Designing a minibinder for a U-box protein

A phenylalanine sits on a loop of our target, a U-box domain-containing protein from Emiliania huxleyi, between a serine and an aspartate. An 82-residue minibinder faces this site with its first and third helices.

Target sequence: MLEDEARRGADEASGSAPQGAPQPPEPAAESEVPPELLCPLSFDVMTDPVICASGQTYERSAIEKWFAMGKRTDPMSGSVLESTFLVPNVALRSMCRRYEQKDS

Starting binder: DEEDEEEELAALAIAFAIEAGRKLARRMRARGDEELAREVERALRSFLREVEDADPDDIIDAIERFLRRLNRIFLRFRRRSD

Folding the sequences together gives this model.
């Protein structure tokens, strides 16, 4: 095992121990993400936040999956959407950029 | 042919919903919010039982109810962060 620390077993061994891939067992990173930056559908940090017709913001890929299931409702409210048109949320994207590197 | 695609779409939607529940619980635990995380996990277990016994027509509705339930718990999680 090459990593500097042993991340074997279920011991909360210290630190991160990537298993070949940059696998982030970083609780601090997840606890530091403001919940406002999490998609209300996927609960991942958004990388392409979009505003739907209801005014709610979701990760583009998550809300597109919702529509692909045949739903035309706002997932948070259940209200029927007038359209599936999506607008980028530029301000939120800027905030989310601080946290994107943690998945690399 | 179309029936296969509909079944694959339902399976993908179930997998998406399961992942959403697991991610949310993980996020809540990372912030020390064990009570909300357990609430999410209970919802996930109930959802899994629903879809194992559900007809295909009922699966999409079960997914919607589950995701909306997760969202309500998530809103409580966001408010606690203030």
């Amino acid at each position: 095992m090459l990593e500097d620390e042993a991340r074997r077993g279920a011991d909360e061994a210290s630190g991160s121990a990537p298993q070949g891939a940059p696998q982030p067992p970083e609780p601090a990173a997840e606890s530091e993400v403001p919940p406002e930056l999490l998609c209300p559908l996927s609960f991942d940090v958004m990388t392409d936040p979009v505003i739907c017709a209801s005014g709610q913001t979701y990760e583009r890929s998550a809300i597109e999956k919702w529509f692909a299931m045949g739903k035309r409702t706002d997932p948070m409210s259940g209200s029927v959407l007038e359209s599936t048109f999506l607008v980028p949320n530029v301000a939120l994207r800027s905030m989310c950029r601080r946290y994107e590197q943690k998945d690399s | 042919d179309e029936e296969d695609e509909e079944e694959e779409l339902a399976a993908l939607a179930i997998a998406f919903a399961i992942e959403a529940g697991r991610k949310l619980a993980r996020r809540m635990r990372a912030r020390g919010d064990e009570e909300l995380a357990r609430e999410v996990e209970r919802a996930l277990r109930s959802f899994l039982r629903e879809v194992e016994d559900a007809d295909p027509d009922d699966i999409i509705d079960a997914i919607e109810r589950f995701l909306r339930r997760l969202n309500r718990i998530f809103l409580r999680f966001r408010r606690r962060s203030d």

Every structure and binding outcome here is a computational prediction, not a measurement. Each step mutates the current lead, the best design so far, and is compared with it. Mutations always refer to the binder.

Step 1. Problem: Binder L24 (helix 1) and L70 (helix 3) both rest against that phenylalanine, target F43. How do L24F and L70I together affect affinity? Solution: Predicted affinity decreases, and both are dropped. No reliable binding pose emerges. The space around F43 may be sensitive to shape, but either mutation could be responsible.

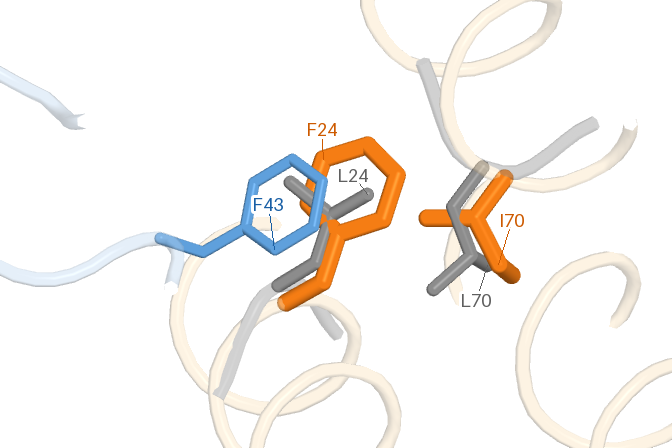
L24F and L70I beside target F43, with old side chains gray, new ones orange and target residues blue. The close-ups each come from a single predicted structure, whose polar contacts are dashed; the discussion ignores those that don't recur across predictions.

Step 2. Problem: Binder A13, in helix 1, touches target M69. Does A13M make the binder bind better? Solution: Yes, predicted binding goes up, and this becomes the current lead. Methionine reaches target K65 as well as M69. Its longer side chain probably covers more nonpolar surface, outweighing a lost salt bridge between binder R26 and target E30.

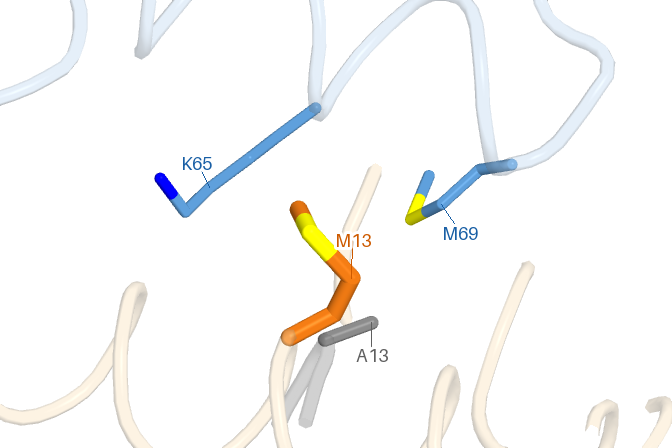
A13M with target K65 and M69.

Step 3. Problem: Binder L67, in helix 3, lies against target W66. What affinity change is expected for L67I? Solution: None to speak of, so the lead stands. Isoleucine touches target L41 instead, and contacts gained and lost elsewhere may roughly cancel.

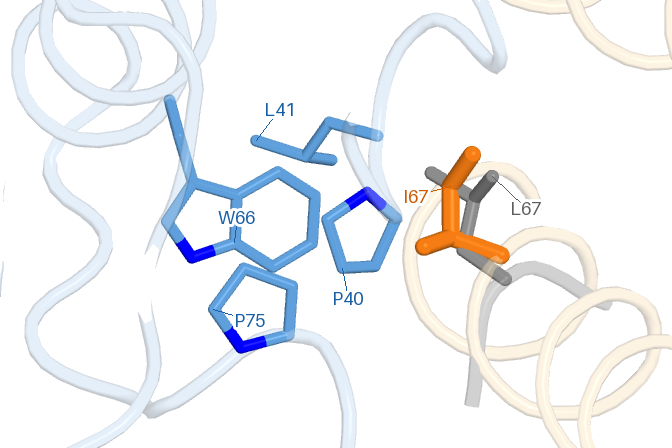
L67I with target P40, L41, W66 and P75.

Step 4. Problem: Binder K23, in helix 1, forms a salt bridge with target D44. Is K23Y worth pursuing? Solution: No, it is predicted to bind far worse. Tyrosine still touches D44 but has no positive charge to pair with it, the likely cause. Helix 3 also loses contacts with target P35 and M69.

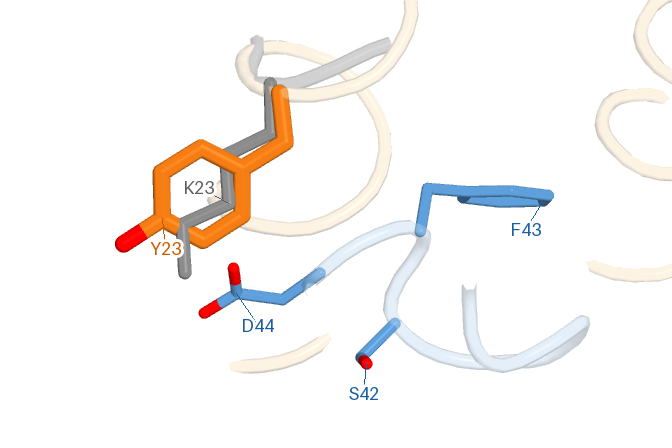
K23Y with target S42, F43 and D44, the old binder laid onto the new pose.

Step 5. Problem: In helix 1, binder R27 touches target L38 and hydrogen-bonds to the backbone of target F43, while binder A30 grazes target S31. Is R27Y with A30S a gain-of-binding variant? Solution: Yes, it gains predicted binding, and both join the lead. Y27 lies against target P35 and L38, hydrogen-bonds to the target's V33 backbone, and bonds through its own backbone to target E30. Binder S30 settles against S31, and binder R26 regains its salt bridge. A ring with a hydroxyl plausibly suits this mix of nonpolar side chains and exposed backbone, though neither mutation is tested alone.

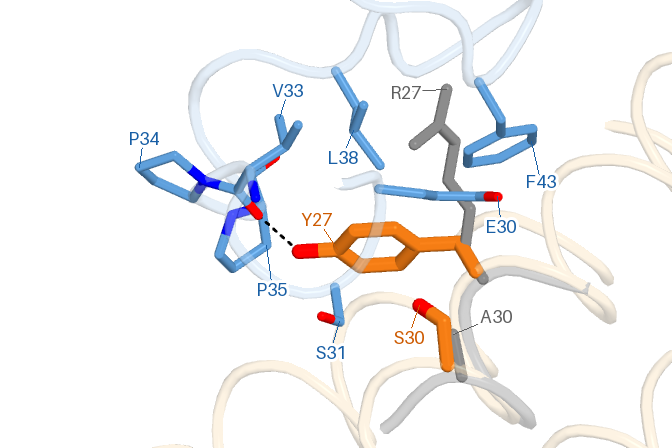
R27Y and A30S with target E30, S31, V33, P35 and L38.

Step 6. Problem: Binder P56, in helix 3, has no lasting contact with the target. Is binding preserved, improved or reduced after P56L? Solution: Preserved, in the prediction, and the lead is unchanged. Leucine makes no lasting contact either.

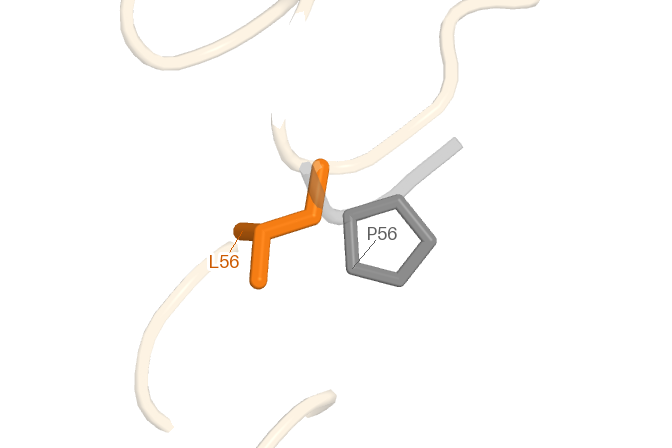
P56L, with no target residue close enough to draw.

Step 7. Problem: Binder N71, in helix 3, touches target P40 and M76 and hydrogen-bonds to the P40 backbone. How does N71I affect affinity? Solution: Predicted affinity falls sharply, with no reliable pose, and the mutation is dropped. Isoleucine's side chain cannot make that hydrogen bond, which may matter in this particular lead.

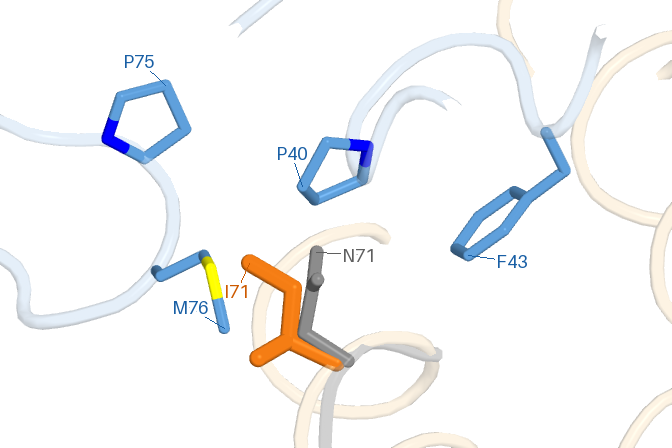
N71I with target P40, F43, P75 and M76, the variant laid onto the earlier pose.

Step 8. Problem: Binder L70 leans on target F43. Does L70F improve binding? Solution: No, modelled binding is far worse. The new ring still touches F43, so the contacts do not explain the loss; it may fit the space poorly.

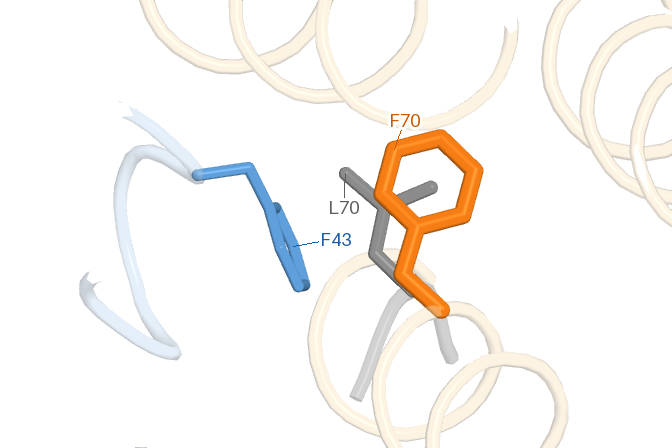
L70F beside target F43.

Step 9. Problem: Binder L24 touches target F43, and binder N71 meets target P40 and M76. What change is expected from L24P with N71S? Solution: A large decrease in predicted affinity, with no reliable pose. Proline can disrupt a helix, and serine may be too short to replace asparagine; either could be the cause.

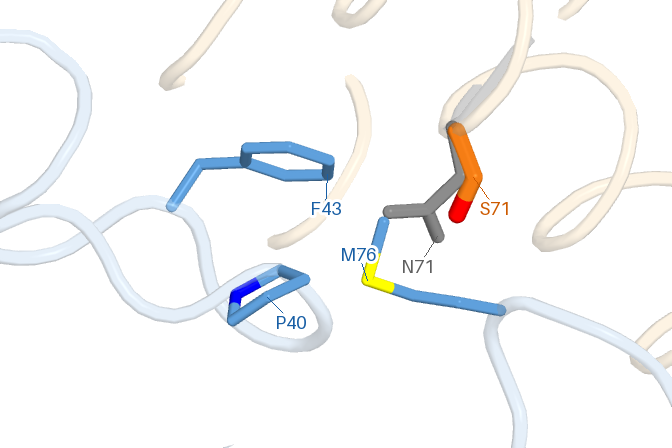
N71S with target P40, F43 and M76, the variant laid onto the earlier pose.

Step 10. Problem: Binder I18, in helix 1, makes no steady target contact, while binder F74, in helix 3, lies against target P35, L38 and F43. Is I18T with F74W worth pursuing? Solution: Yes, it is predicted to bind better and becomes the current lead. T18 stays out of contact, W74 keeps the same three partners, and binder S30 now touches target E30. The larger ring may cover this nonpolar patch more fully, though a contribution from I18T cannot be excluded.

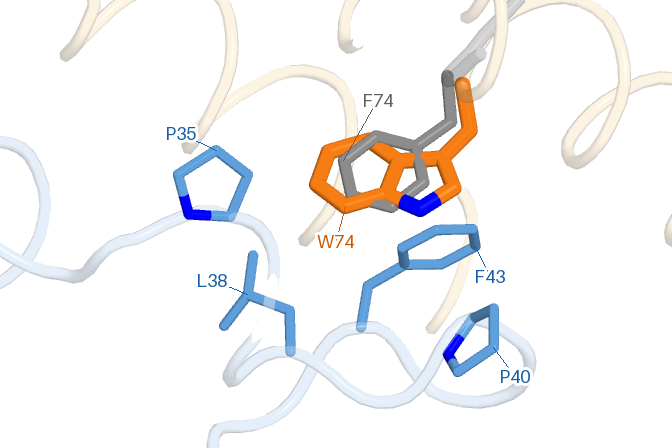
F74W with target P35, L38, P40 and F43.

Step 11. Problem: Binder L24 still rests on target F43. Is L24V a gain-of-binding variant? Solution: No, it loses much predicted binding. Valine still touches F43, but binder S30 loses target E30. Being shorter and less favorable in a helix, valine probably supports the interface less well.

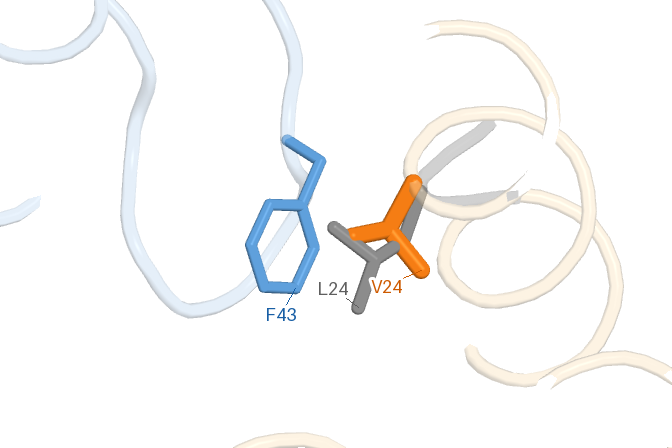
L24V beside target F43.

Step 12. Problem: Binder L67 now touches target L41 and W66, and binder N71 touches target M76, without its earlier hydrogen bond. Is binding preserved, improved or reduced after L67Q with N71I? Solution: Improved, in the prediction, and both are kept. Q67 retains both partners, I71 meets target P40, P75 and M76, and binder R68 gains a hydrogen bond to the P75 backbone. Why the contrast with step 7? Asparagine's hydrogen bond is already gone, so a nonpolar replacement may cost less. L67Q or the mutations from step 10 could also make the difference.

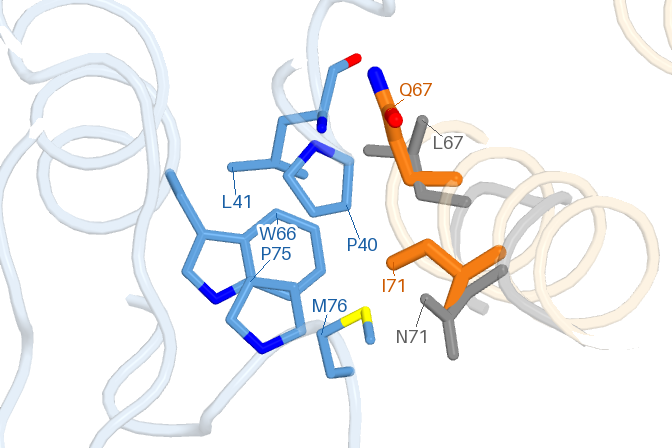
L67Q and N71I with target P40, L41, W66, P75 and M76.

Step 13. Problem: In helix 1, binder A20 touches target S42, and binder L24 touches target F43. How do A20S and L24Y affect affinity? Solution: Predicted affinity drops steeply, and neither is kept. S20 and Y24 hydrogen-bond to the target backbone at L41 and P40 respectively, but contacts with target E30, S31 and V33 are lost. The added bulk may shift helix 1 at a cost the new bonds cannot repay.

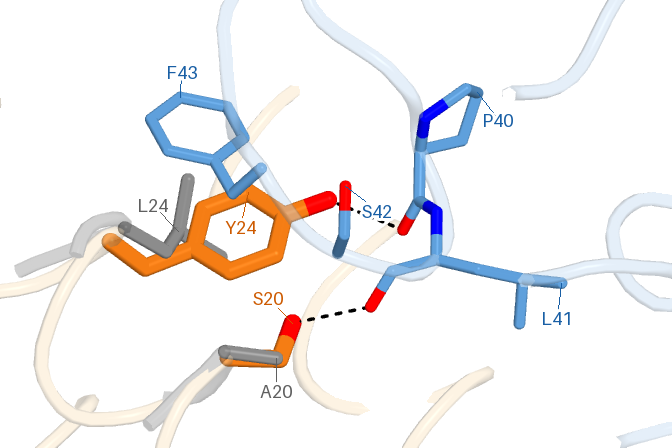
A20S and L24Y with target P40, L41, S42 and F43.

Step 14. Problem: Binder A20 sits against target S42. Does A20L strengthen binding? Solution: No, predicted binding is far worse, and no reliable pose is found. The helix probably passes too close to the target loop to leave room for leucine.

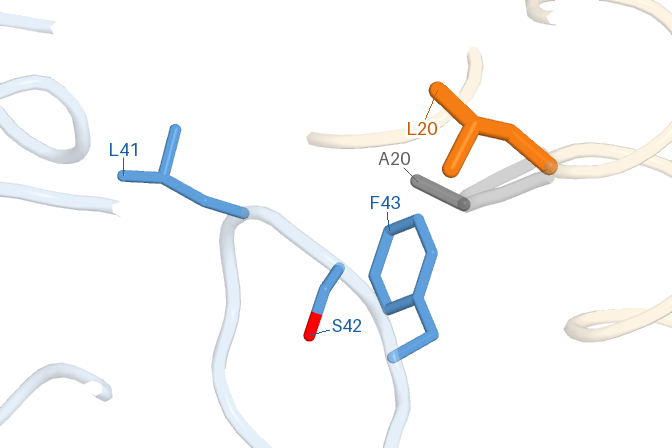
A20L with target L41, S42 and F43.

Step 15. Problem: Binder L75, in helix 3, touches target M76. What affinity change is expected for L75Q? Solution: Essentially none, so the lead stands. Glutamine only brushes M76, and binder R68 loses its hydrogen bond to target P75, suggesting that neither contact contributes much.

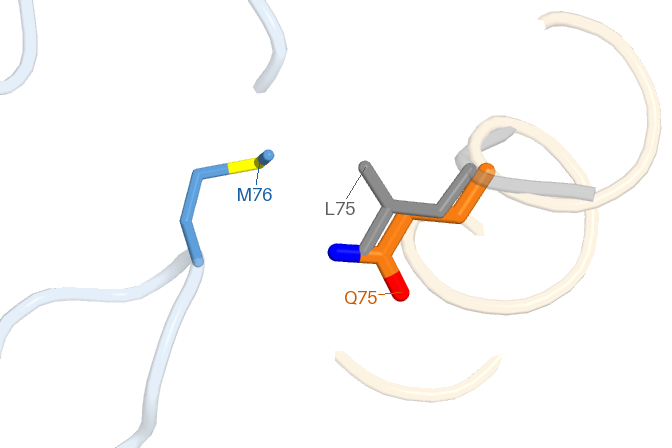
L75Q beside target M76.

Step 16. Problem: Binder L70 remains against target F43. Is L70P worth pursuing? Solution: No, it is predicted to bind far worse. Proline still touches F43, and binder Q67 gains a hydrogen bond to the target's L41 backbone, but binder R26 and R68 lose contacts. Proline lacks the backbone NH that a helix needs and probably distorts helix 3.

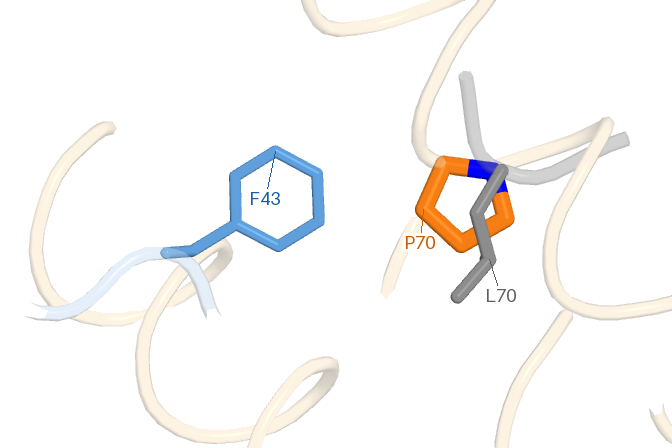
L70P beside target F43.

Step 17. Problem: Binder K23 touches target F43 and pairs with target D44, while binder R68, in helix 3, hydrogen-bonds to the target's P75 backbone. Is K23L with R68Y a gain-of-binding variant? Solution: No, the predicted loss is large, with no reliable pose. Removing the lysine's charge is a likely cause, as in step 4, but R68Y may contribute.

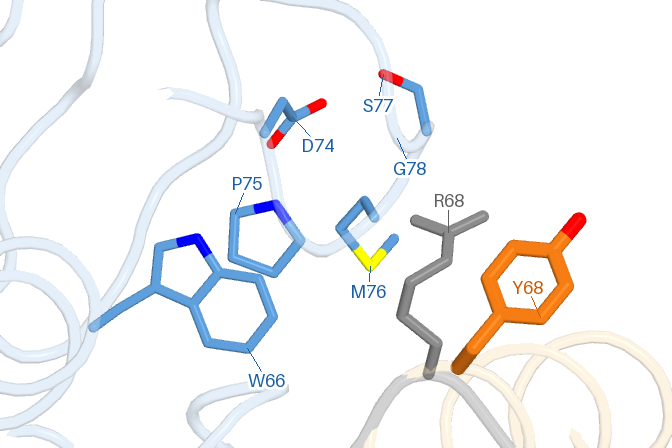
R68Y with target W66, D74, P75 and M76, the variant laid onto the earlier pose.

Step 18. Problem: Binder R68 still bonds to the backbone of target P75. Is binding preserved, improved or reduced after R68L? Solution: Predicted binding is improved, giving a new current lead. Leucine nestles against target W66 and P75. Covering these two rings seems worth more than arginine's hydrogen bond.

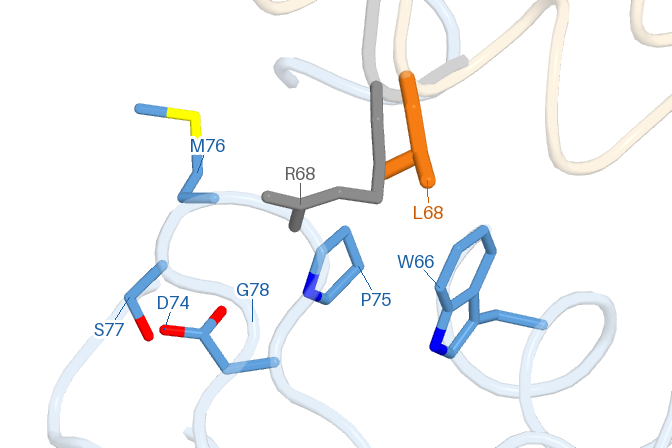
R68L with target W66, D74, P75 and M76.

Step 19. Problem: Binder I14, in helix 1, has no steady target contact, and binder L75 now only grazes target M76. How do I14V and L75Q affect affinity? Solution: There is no discernible predicted effect, and neither is kept. V14 stays out of contact. Q75 touches M76 and hydrogen-bonds to its backbone, but a bond at the interface's edge may gain little over one with water.

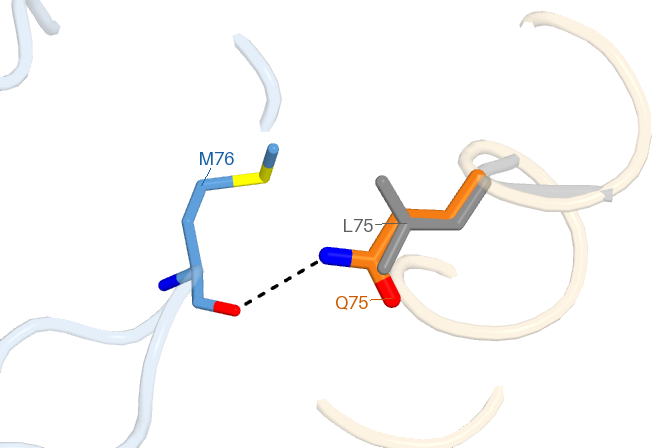
L75Q beside target M76, the old binder laid onto the new pose.

The best design is the lead from step 18, carrying A13M, I18T, R27Y, A30S, L67Q, R68L, N71I and F74W. It is predicted to bind far better than the starting binder, and its modelled interface is confident.

Final binder: DEEDEEEELAALMIAFATEAGRKLARYMRSRGDEELAREVERALRSFLREVEDADPDDIIDAIERFQLRLIRIWLRFRRRSD

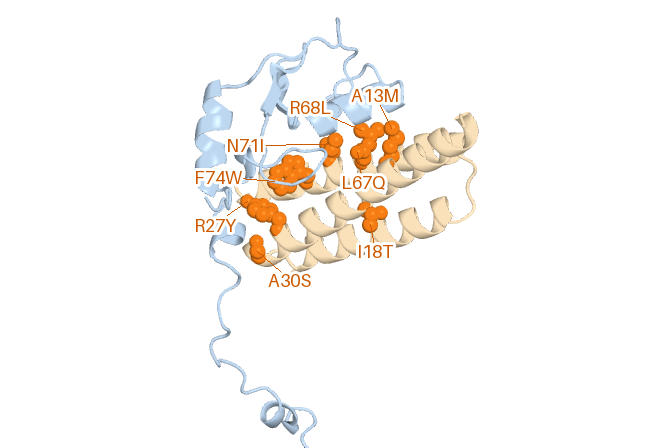
The final complex, with the target pale blue, the binder pale orange and side chains that differ from the start as orange spheres.

What does this target want? The predictions favor a close nonpolar fit around target F43: leucines at binder positions 24 and 70, and a large aromatic at 74 that also covers target P35 and L38. Beside them, they favor a small alanine at binder 20 and a positive lysine at 23 to pair with target D44.

Further out, they favor binder M13 near target M69, and binder L68 against target W66 and P75. Two pairs are supported only as pairs: binder Y27 with S30 along the target stretch from E30 to L38, and binder Q67 with I71 across target L41, W66, P75 and M76. Binder F16 and E64 also sit in the interface, the latter pairing with target K71, but neither is tested.

The predictions argue against bulk at binder 20, removing the charge at 23, reshaping the leucines at 24 and 70, putting proline within the contacting stretches of helix, and introducing I71 without its accompanying mutations. The changes tried at binder 14, 56 and 75 make little predicted difference, and an extra hydrogen bond is no guarantee of a better fit.